# Designing a minibinder for a DUF1525 surface

A lone phenylalanine sits among the leucines, isoleucines and charged side chains of this mostly helical site. It belongs to our target, a DUF1525 domain-containing protein from a Gammaproteobacteria bacterium, which we approach with a two-helix minibinder of 86 residues. All structures and binding outcomes here are computed, not measured, and may be mistaken.

Target sequence: MSKVFRLVTVGVLLKLIAIESSASEYPELIEVFVNGSPPVIHHPSIEIHSYNVQNLGLTARTLSSQLSNLESVARRQATQRIEQDFESIKLALQAEIELHLLIDRYEIKTFPVSVVDEHLLIYGHIDIDSILTVWRQSSW

Starting binder: EEEEEEEEEELSKARSKRIKLLIAMPGLDGLYEVLEEEGEEEIKEAEDEEEKEELKEQLKEMKKAMKKMKKRLQKEVEEAAEEEEE

Modelled complex:
């Protein structure tokens, strides 16, 4: 499984699964965007992804955190960090890129927001019951 | 007196932030290049023309996002430099 495919494709794969035309009791996908630690949300019939918007800029902060104030030492520290933790840092960057892409694609204006089935934006609600209530009112 | 210490501490924080961001930028550029190369390899390895076109579009969007992220980081460096100058 490609790392680029995993990072970017989570949203794309979900688009490709839009097959059912019949009225559904539940949406297929809910994506929640929060400034801070997102709540843990689970539902047996709905795929739910949660994003911490504070993760924007996280890779740069990770590479630059706790570096020496002496430039030459800091450069060696940053190089060692990348060499030692390359795969985890790359995965974090991929996740950050996906967050950027989702925010841009959905034209998200403020947080918190929930996006249902990649097209309905529900601002101010991140709990499952509120999200479903609004979704059902909108889906007729 | 206390006000002068807080002001000096804030200037020191701005200088430290600028230096650390400048050190981090080459590492991010390198990671961006790796992600672009991996995306290009996925496109070459795809067997289906429809899959190839989807992968090309995904790579194009990823490049746009990385360019925006780099511009944002460059702006943060410029803002930190301005704080050093007062």
């Amino acid at each position: 499984m490609s790392k680029v495919f995993r990072l970017v494709t989570v949203g794309v794969l979900l688009k490709l699964i839009a097959i059912e035309s019949s009225a559904s009791e539940y949406p297929e996908l809910i994506e929640v965007f929060v400034n801070g630690s997102p709540p843990v949300i689970h539902h047996p019939s709905i795929e739910i992804h949660s994003y911490n918007v504070q993760n924007l800029g996280l890779t740069a902060r990770t590479l630059s955190s706790q570096l020496s104030n002496l430039e030459s030492v800091a450069r060696r520290q940053a190089t060692q960090r990348i060499e030692q933790d390359f795969e985890s840092i790359k995965l974090a960057l991929q996740a950050e890129i996906e967050l950027h892409l989702l925010i841009d694609r959905y034209e998200i204006k403020t947080f918190p927001v929930s996006v249902v089935d990649e097209h309905l934006l529900i601002y101010g609600h991140i709990d499952i019951d509120s999200i479903l209530t609004v979704w059902r009112q909108s889906s007729w | 007196e206390e006000e002068e210490e807080e002001e000096e501490e804030e200037l020191s924080k701005a200088r430290s932030k600028r230096i650390k961001l400048l050190i981090a930028m080459p590492g991010l550029d390198g990671l961006y290049e790796v992600l672009e190369e991996e995306g290009e390899e996925e496109i070459k390895e795809a067997e289906d023309e429809e899959e190839k076109e989807e992968l090309k579009e995904q790579l194009k969007e990823m490049k746009k996002a990385m360019k925006k992220m780099k511009k944002r980081l460059q702006k943060e460096v410029e803002e930190a430099a301005e704080e050093e100058e007062e």

Each candidate adds substitutions to the working design, the best binder so far. Residues belong to the binder unless marked as the target's.

## The rim and the aromatic patch

Lys68 forms a salt bridge with target Asp104, while Glu42 and Leu55 have no lasting partners. What's the predicted binding outcome of Glu42Leu/Leu55Met/Lys68Ile?

Result: A reduction. Ile68 only grazes target His100, Leu42 brushes target Ser2, and Met55 stays unengaged. The lost charge pair is the likeliest cause.

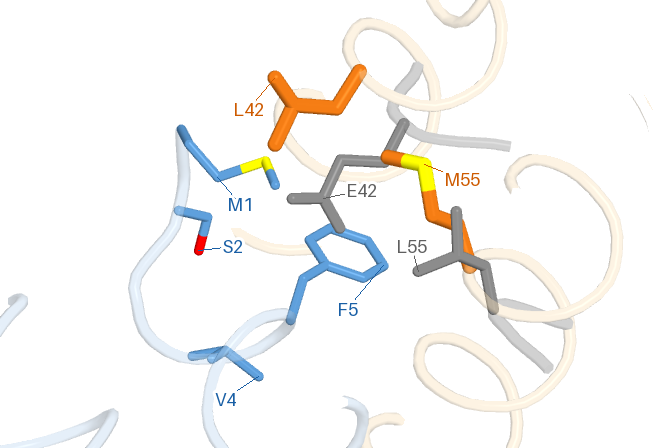
Glu42Leu/Leu55Met, with old side chains gray, new ones orange, and target Met1, Ser2, Val4 and Phe5 blue. Here and below, any dashes link polar atoms that lie close in one sampled model; the description keeps to bonds found in a majority of the models.

Val34 rests on target Phe86, Leu21 and Glu61 skim target Ser64 and Leu101 respectively, and Glu42 is free. Is predicted binding diminished in the Leu21Phe/Val34Leu/Glu42Pro/Glu61Tyr variant?

Result: Yes, greatly. No reliable bound arrangement emerges, so contacts cannot tell us why. Proline, lacking a backbone amide hydrogen, may disrupt the first helix.

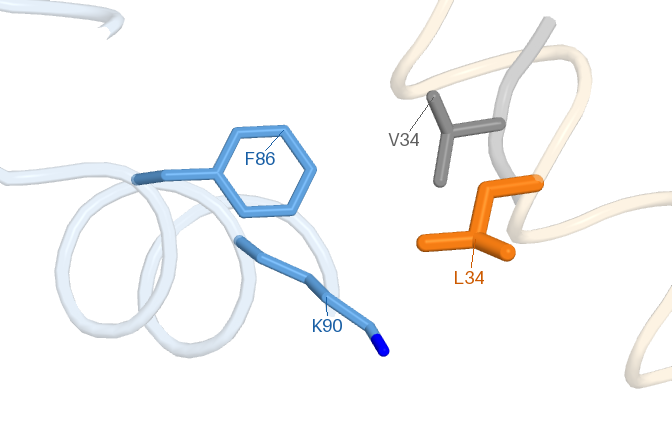
Val34Leu with target Phe86 and Lys90.

Lys20 lies against target Leu67, Glu38 pairs with target Lys90, and Gln58 has no regular contact. Is Lys20Phe/Glu38Asp/Gln58Tyr a predicted improvement over the working design?

Result: No, a large step backward. The binder cannot be placed with confidence. A ring may fit poorly at 20, or the shorter aspartate may miss its partner.

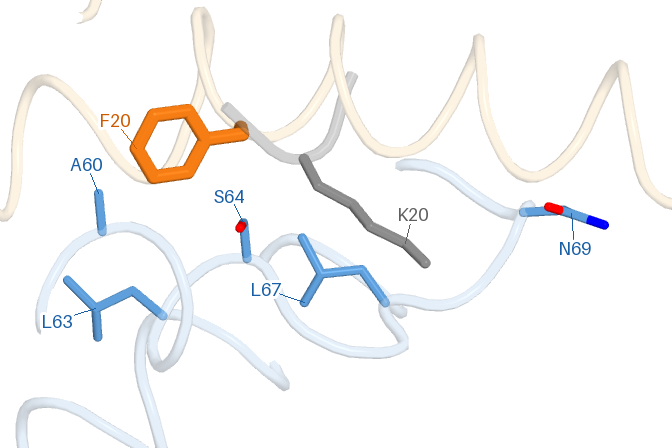
Lys20Phe with target Ser64, Leu67 and Asn69.

## The middle of the first helix

Ile23 touches target Ala74 and Arg75, Tyr32 meets target Leu93, Glu61 grazes target Leu101, and Glu2 is unengaged. What's the computed binding outcome of Glu2Ser/Ile23Val/Tyr32Phe/Glu61Leu?

Result: An improvement, and this becomes the working design. Val23 adds target Leu67, while the other substituted positions keep their contacts or lack of them. Leu28 moves from target Thr59, Ala60 and Leu63 to target Leu93, which Met69 also reaches. The nonpolar faces may settle together better, but no single substitution can take the credit.

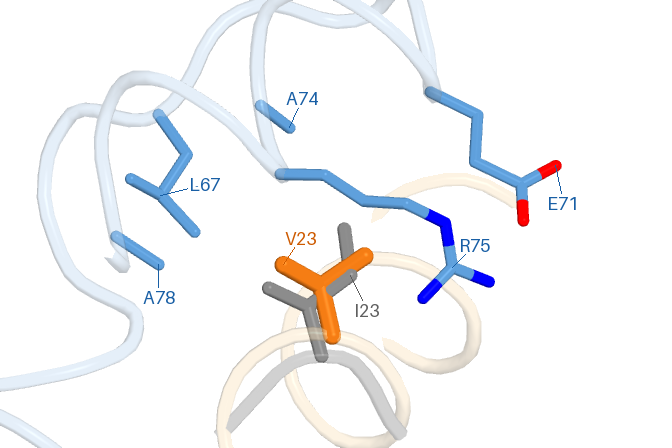
Ile23Val with target Leu67, Ala74 and Arg75.

Now Leu28 touches target Leu93, Val34 meets target Phe86, and Glu42 pairs with target Arg6. Is modelled binding diminished in Leu28Tyr/Val34Leu/Glu42Trp?

Result: Yes, sharply. Tyr28 reaches target Thr59, Ala60 and Leu63, Leu34 keeps its partner, and Trp42 lies on target Ser2, Lys3 and Arg6. However, the binder shifts, parting Lys20 from target Leu67 and Ala24 from target Ser64. Extra bulk plausibly unseats the helix.

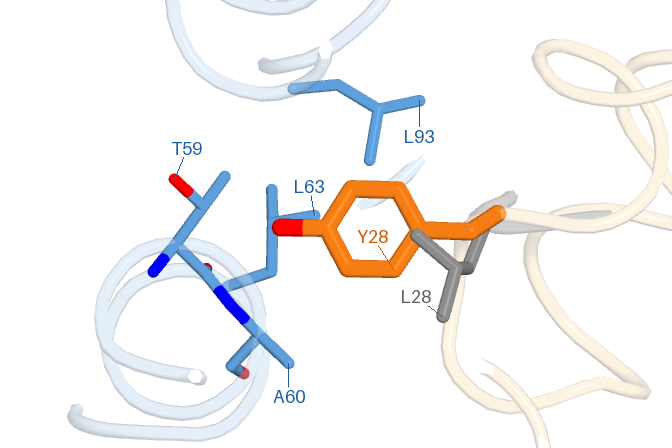
Leu28Tyr with target Thr59, Ala60, Leu63 and Leu93.

## The second helix and the flanking charges

Ala65 sits against target Leu101, and Lys68 bridges to target Asp104. Is Ala65Val/Lys68Arg expected to improve on the working design?

Result: Yes, an improvement, and we keep both. Val65 spans target Ile97, His100 and Leu101, while Arg68 retains the bridge and hydrogen-bonds to target His100. Valine probably fills spare room, and arginine's broad guanidinium group can serve neighbouring partners at once.

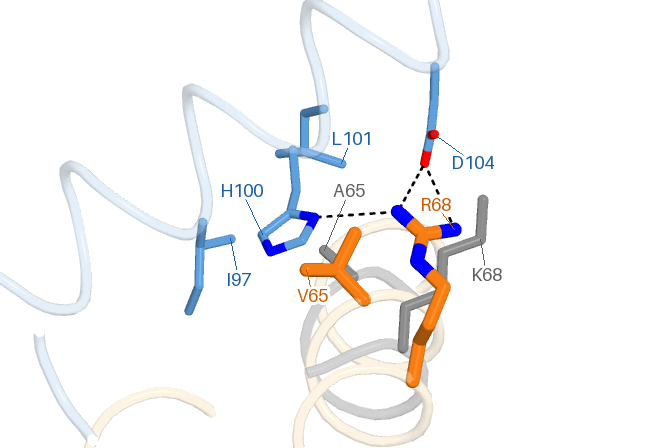
Ala65Val/Lys68Arg with target Ile97, His100, Leu101 and Asp104.

Met62 leans on target Ile97, whereas Pro26 and Glu50 make no persistent contact. What's the predicted binding outcome of Pro26Asp/Glu50Leu/Met62Lys?

Result: An improvement, and all three carry forward. Asp26 forms a salt bridge with target Arg75, Lys62 still touches target Ile97, and Leu50 remains free. The new charge pair is a likely contributor, as is removing a proline from a helix.

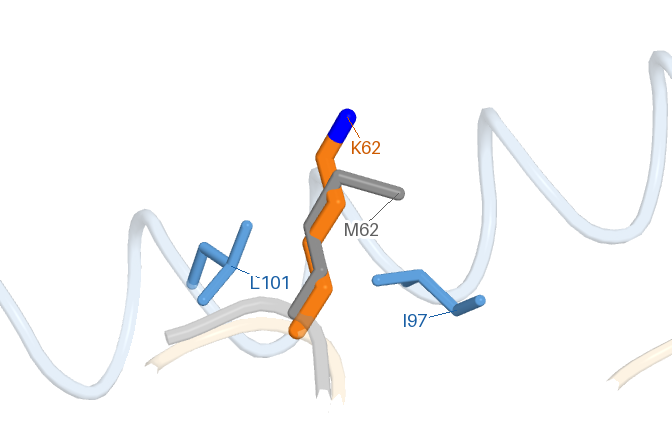
Met62Lys with target Ile97 and Leu101.

## The hydrophobic centre and the target loop

Ala24 nestles against target Leu63 and Ser64, Asp26 pairs with target Arg75, and Leu31 contacts target Phe86, Ile89 and Leu93. Is computed binding diminished in Ala24Lys/Asp26Glu/Leu31Asn?

Result: Yes, severely. Glu26 keeps the bridge, but Asn31 retains only target Phe86. Lys24 meets target Ala60 and Ser64, and Lys20 releases target Leu67. A polar amide probably serves this oily patch poorly, and lysine may crowd position 24.

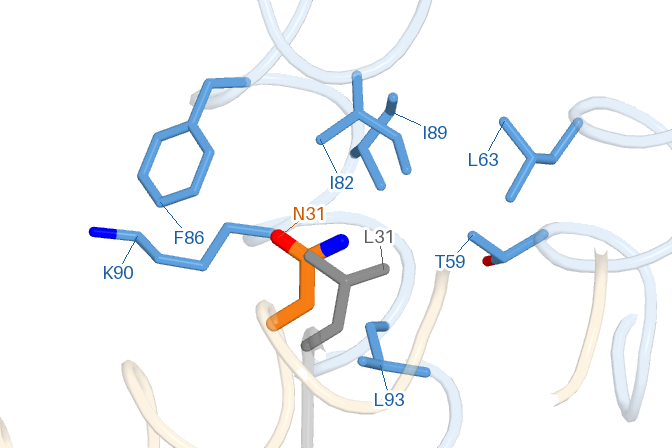
Leu31Asn with target Phe86, Ile89 and Leu93.

Ile19 touches target Glu71, while Lys20 lies along target Leu67 and hydrogen-bonds to its backbone. Is Ile19Glu/Lys20Val a predicted improvement?

Result: No, a step backward. Glu19 brings a negative charge close to target Glu71, and Val20 keeps the packing without the hydrogen bond. Both repulsion and the missing bond could matter.

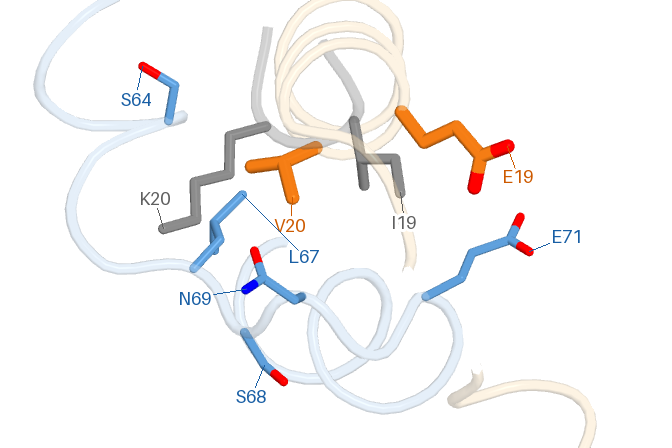
Ile19Glu/Lys20Val with target Leu67, Asn69 and Glu71.

Lys20 holds target Leu67, Leu31 and Val34 share target Phe86, and Glu38 pairs with target Lys90. What's the modelled binding outcome of Lys20Leu/Leu31Ala/Val34Met/Glu38Gln?

Result: A large reduction. Leu20 touches target Ser64 and Leu67 without a hydrogen bond, and Gln38 loses the salt bridge. Ala31 and Met34 both meet target Phe86, but alanine falls short of target Ile89 and Leu93. Polar and packing losses probably add up.

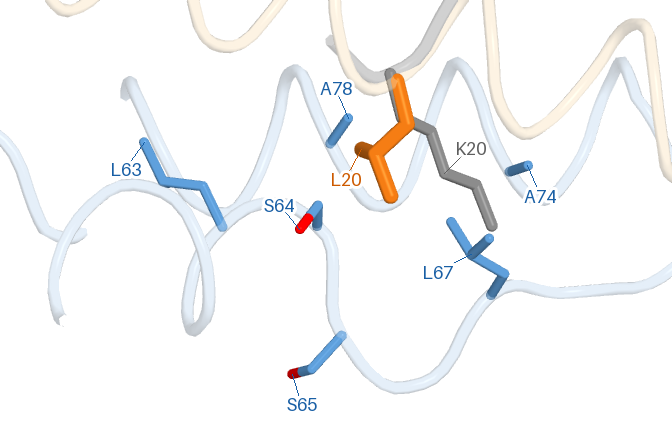
Lys20Leu with target Ser64 and Leu67, the old binder overlaid on the new pose.

## Where both helices meet the target

Leu35 covers target Lys90, Leu93 and Gln94; Val65 covers target Ile97, His100 and Leu101; Arg68 links target His100 and Asp104. Is predicted binding diminished in Leu35Gln/Val65Gln/Arg68Lys?

Result: Yes, diminished. Gln35 touches target Gln94 and Ile97, Gln65 loses target Ile97, and Lys68 keeps only the salt bridge. Glutamine seems a poor replacement for branched hydrocarbons here, though the lost hydrogen bond may also count.

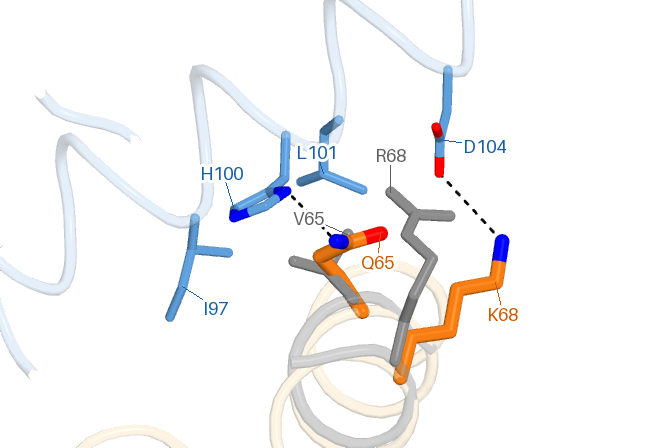
Val65Gln/Arg68Lys with target Ile97, His100 and Asp104.

Lys20 grips target Leu67, Leu28 touches target Thr59 and Leu93, Val34 meets target Phe86, and Met69 lies on target Glu96 and His100. Is Lys20Arg/Leu28Tyr/Val34Phe/Met69Phe a computed improvement?

Result: No, a major setback. The rings all find partners, and Tyr28 even hydrogen-bonds to target Glu96. Yet Arg20 leaves the loop for target Ser64, and Ala24, Glu38 and Leu73 lose packing. Larger residues may gain local contacts at the expense of overall fit.

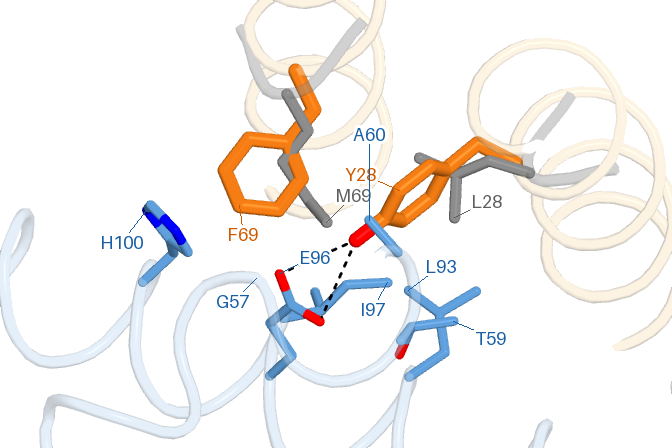
Leu28Tyr/Met69Phe with target Thr59, Leu93, Glu96 and His100.

Lys20 bonds to the backbone of target Leu67, while Leu22 and Leu61 merely brush target Arg75 and Leu101 respectively. What's the expected binding outcome of Lys20Tyr/Leu22Asn/Leu61Phe?

Result: A reduction. The new residues preserve those contacts, so the backbone bond alone is evidently not enough. Ser16 loses its hydrogen bond to target Asn69 and Ala24 leaves target Ser64, suggesting that the ring at 20 disturbs its neighbours.

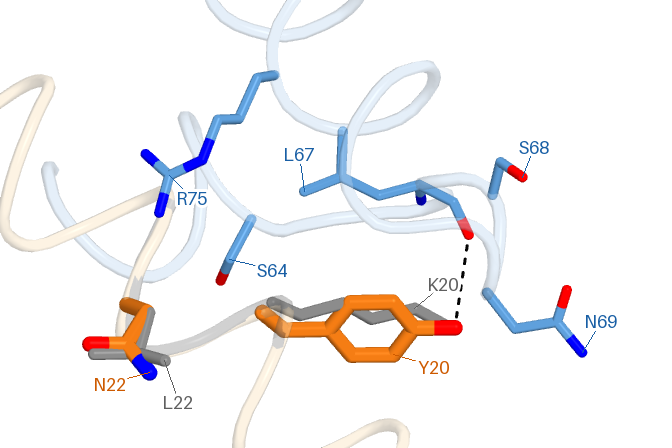
Lys20Tyr/Leu22Asn with target Leu67, Asn69 and Arg75.

## The salt bridges and their neighbours

Ile19 meets target Glu71, Asp26 and Glu38 pair with target Arg75 and Lys90, and Met69 touches target Glu96 and His100. Is modelled binding diminished in Ile19Asn/Asp26Leu/Glu38Arg/Met69Gln?

Result: Yes, greatly. Leu26 and Arg38 find no stable partners, Asn19 hardly reaches the target, and Gln69 hydrogen-bonds to target His100. That bond probably cannot repay the lost salt bridges.

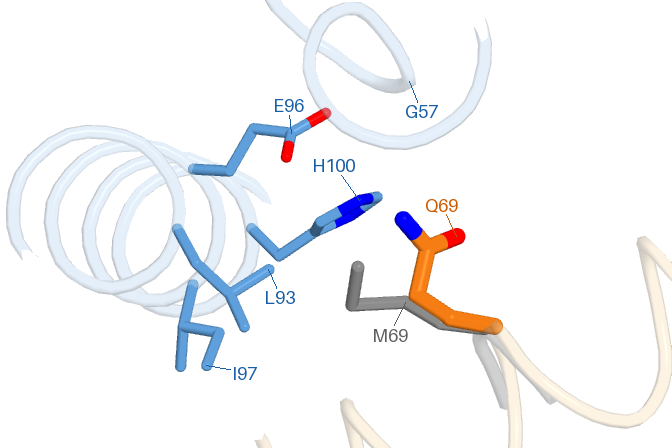
Met69Gln with target Glu96, Ile97 and His100.

Ala24 adjoins target Leu63 and Ser64, Asp26 holds target Arg75, Leu31 fills the patch beside target Phe86, and Met69 meets target Glu96 and His100. Is Ala24Leu/Asp26Ala/Leu31Asn/Met69Phe a predicted improvement?

Result: No, it falls far behind. The complex is too uncertain for us to read contacts. Crowding at 24, lost charge at 26 and polarity at 31 are all plausible causes.

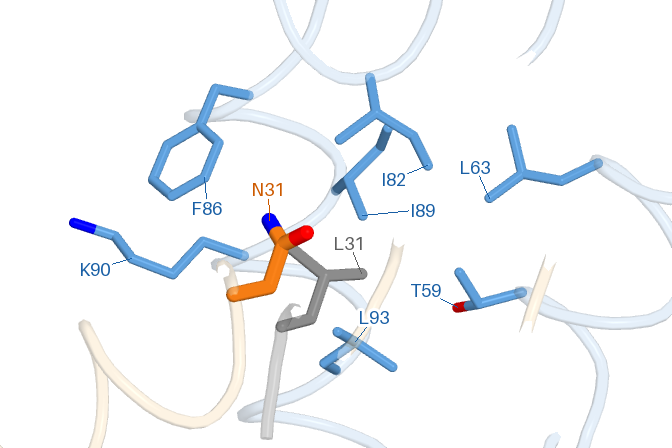
Leu31Asn with target Ile82, Phe86, Ile89 and Leu93.

Ala24 faces target Leu63 and Ser64, while Asp26, Glu38 and Arg68 pair with target Arg75, Lys90 and Asp104 respectively. What's the computed binding outcome of Ala24Asp/Asp26Gln/Glu38Lys/Arg68Gln?

Result: A large reduction, with no dependable placement of the binder. Neutralising or reversing the complementary charges presumably removes attractions that help align the helices.

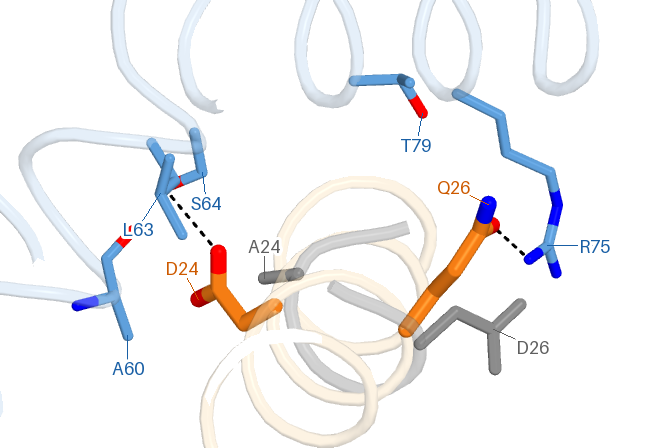
Ala24Asp/Asp26Gln with target Leu63, Ser64 and Arg75.

Ile19 contacts target Glu71, Asp26 pairs with target Arg75, and Val65 and Arg68 together cover target Ile97, His100, Leu101 and Asp104. Is predicted binding diminished in Ile19His/Asp26Met/Val65His/Arg68Leu?

Result: Yes, steeply. His19 bonds to the backbone of target Ser68, but Met26 merely rests on target Arg75, His65 loses target Ile97, and Leu68 disengages. Lys64 takes over the bridge to target Asp104, apparently without making up the difference.

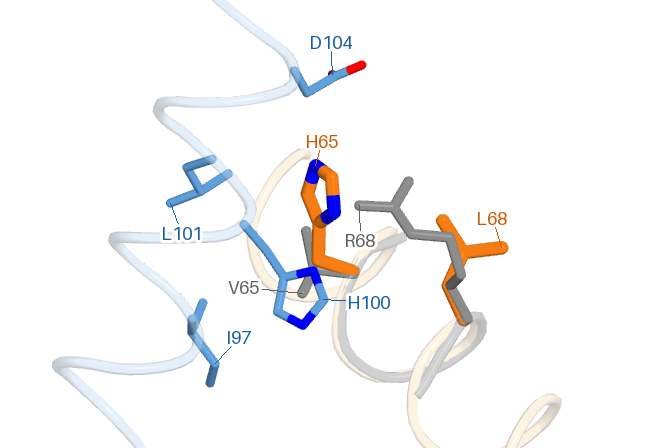
Val65His/Arg68Leu with target Ile97, His100, Leu101 and Asp104.

## The aliphatic face of the first helix

Val23 touches target Leu67, Ala74 and Arg75, Leu35 meets target Lys90, Leu93 and Gln94, and Gln58 is free. Is Val23Ile/Leu35Ile/Gln58His expected to improve on the working design?

Result: No, it's on par, and the working design stays. Ile23 keeps the same partners, Ile35 loses target Lys90, and His58 hydrogen-bonds to target Glu98. Similar hydrocarbons seem tolerated, and a surface hydrogen bond may add little when water competes for it.

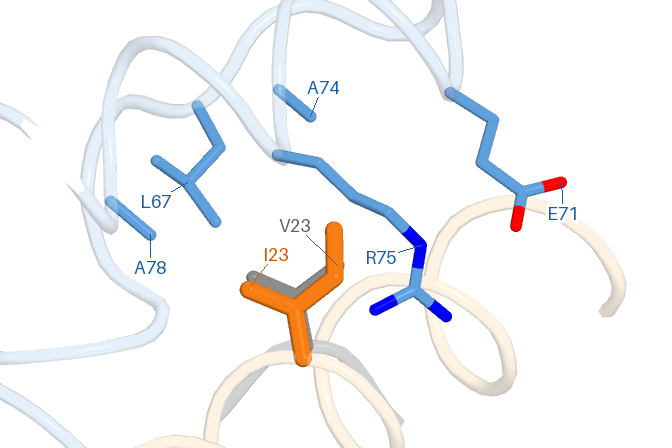
Val23Ile with target Leu67, Ala74 and Arg75.

Ser16 hydrogen-bonds to target Asn69, Val23 sits by target Leu67, Ala74 and Arg75, Leu28 touches target Thr59 and Leu93, and Glu37 is unengaged. What's the predicted binding outcome of Ser16Asn/Val23Ile/Leu28Ile/Glu37Ala?

Result: No meaningful shift, so none is kept. Asn16 preserves the bond, Ile23 loses target Leu67, Ile28 trades target Leu93 for target Ala60, and Ala37 stays free. Lys62 gains a bridge to target Glu98. Small gains and losses may cancel.

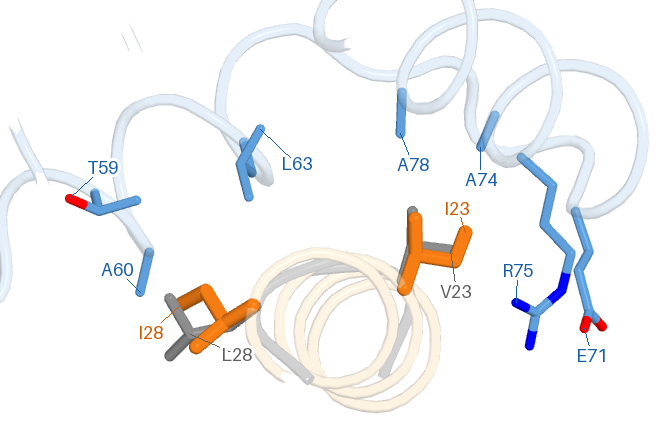
Val23Ile/Leu28Ile with target Thr59, Ala60, Ala74 and Arg75.

## The whole interface

The best design is the one completed by Pro26Asp/Glu50Leu/Met62Lys, which also carries Glu2Ser/Ile23Val/Tyr32Phe/Glu61Leu and Ala65Val/Lys68Arg. It is predicted to bind far better than the start, with a confidently modelled interface.

Final binder: ESEEEEEEEELSKARSKRIKLLVAMDGLDGLFEVLEEEGEEEIKEAEDELEKEELKEQLKLKKKVMKRMKKRLQKEVEEAAEEEEE

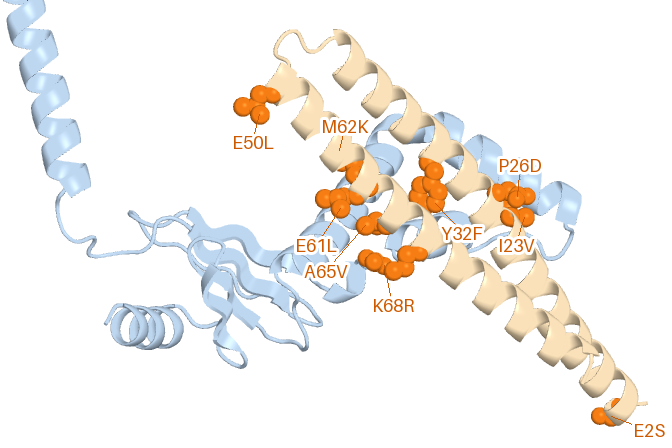
The final complex, target pale blue and binder pale orange, with side chains that differ from the start as orange spheres.

So what does this target want? The predictions favor a nonpolar centre, with Leu28, Leu31, Phe32, Val34 and Leu35 covering the surface around target Phe86 and Leu93. On the second helix, Val65, Met66 and Met69 extend that cover around target Ile97 and His100. Around these patches they favor complementary charges: Asp26 for target Arg75, Glu38 for target Lys90, and Arg68 for target Asp104.

Near the target loop, they favor a small hydrogen-bonding residue at 16, isoleucine at 19, lysine at 20, valine or isoleucine at 23, and alanine at 24. Because the substitutions come in groups, each preference is an inference. Taken together, the predictions argue against polar residues at 31 and 65, an acid beside target Glu71, added bulk at 24, 28 and 34, and giving up the salt bridges.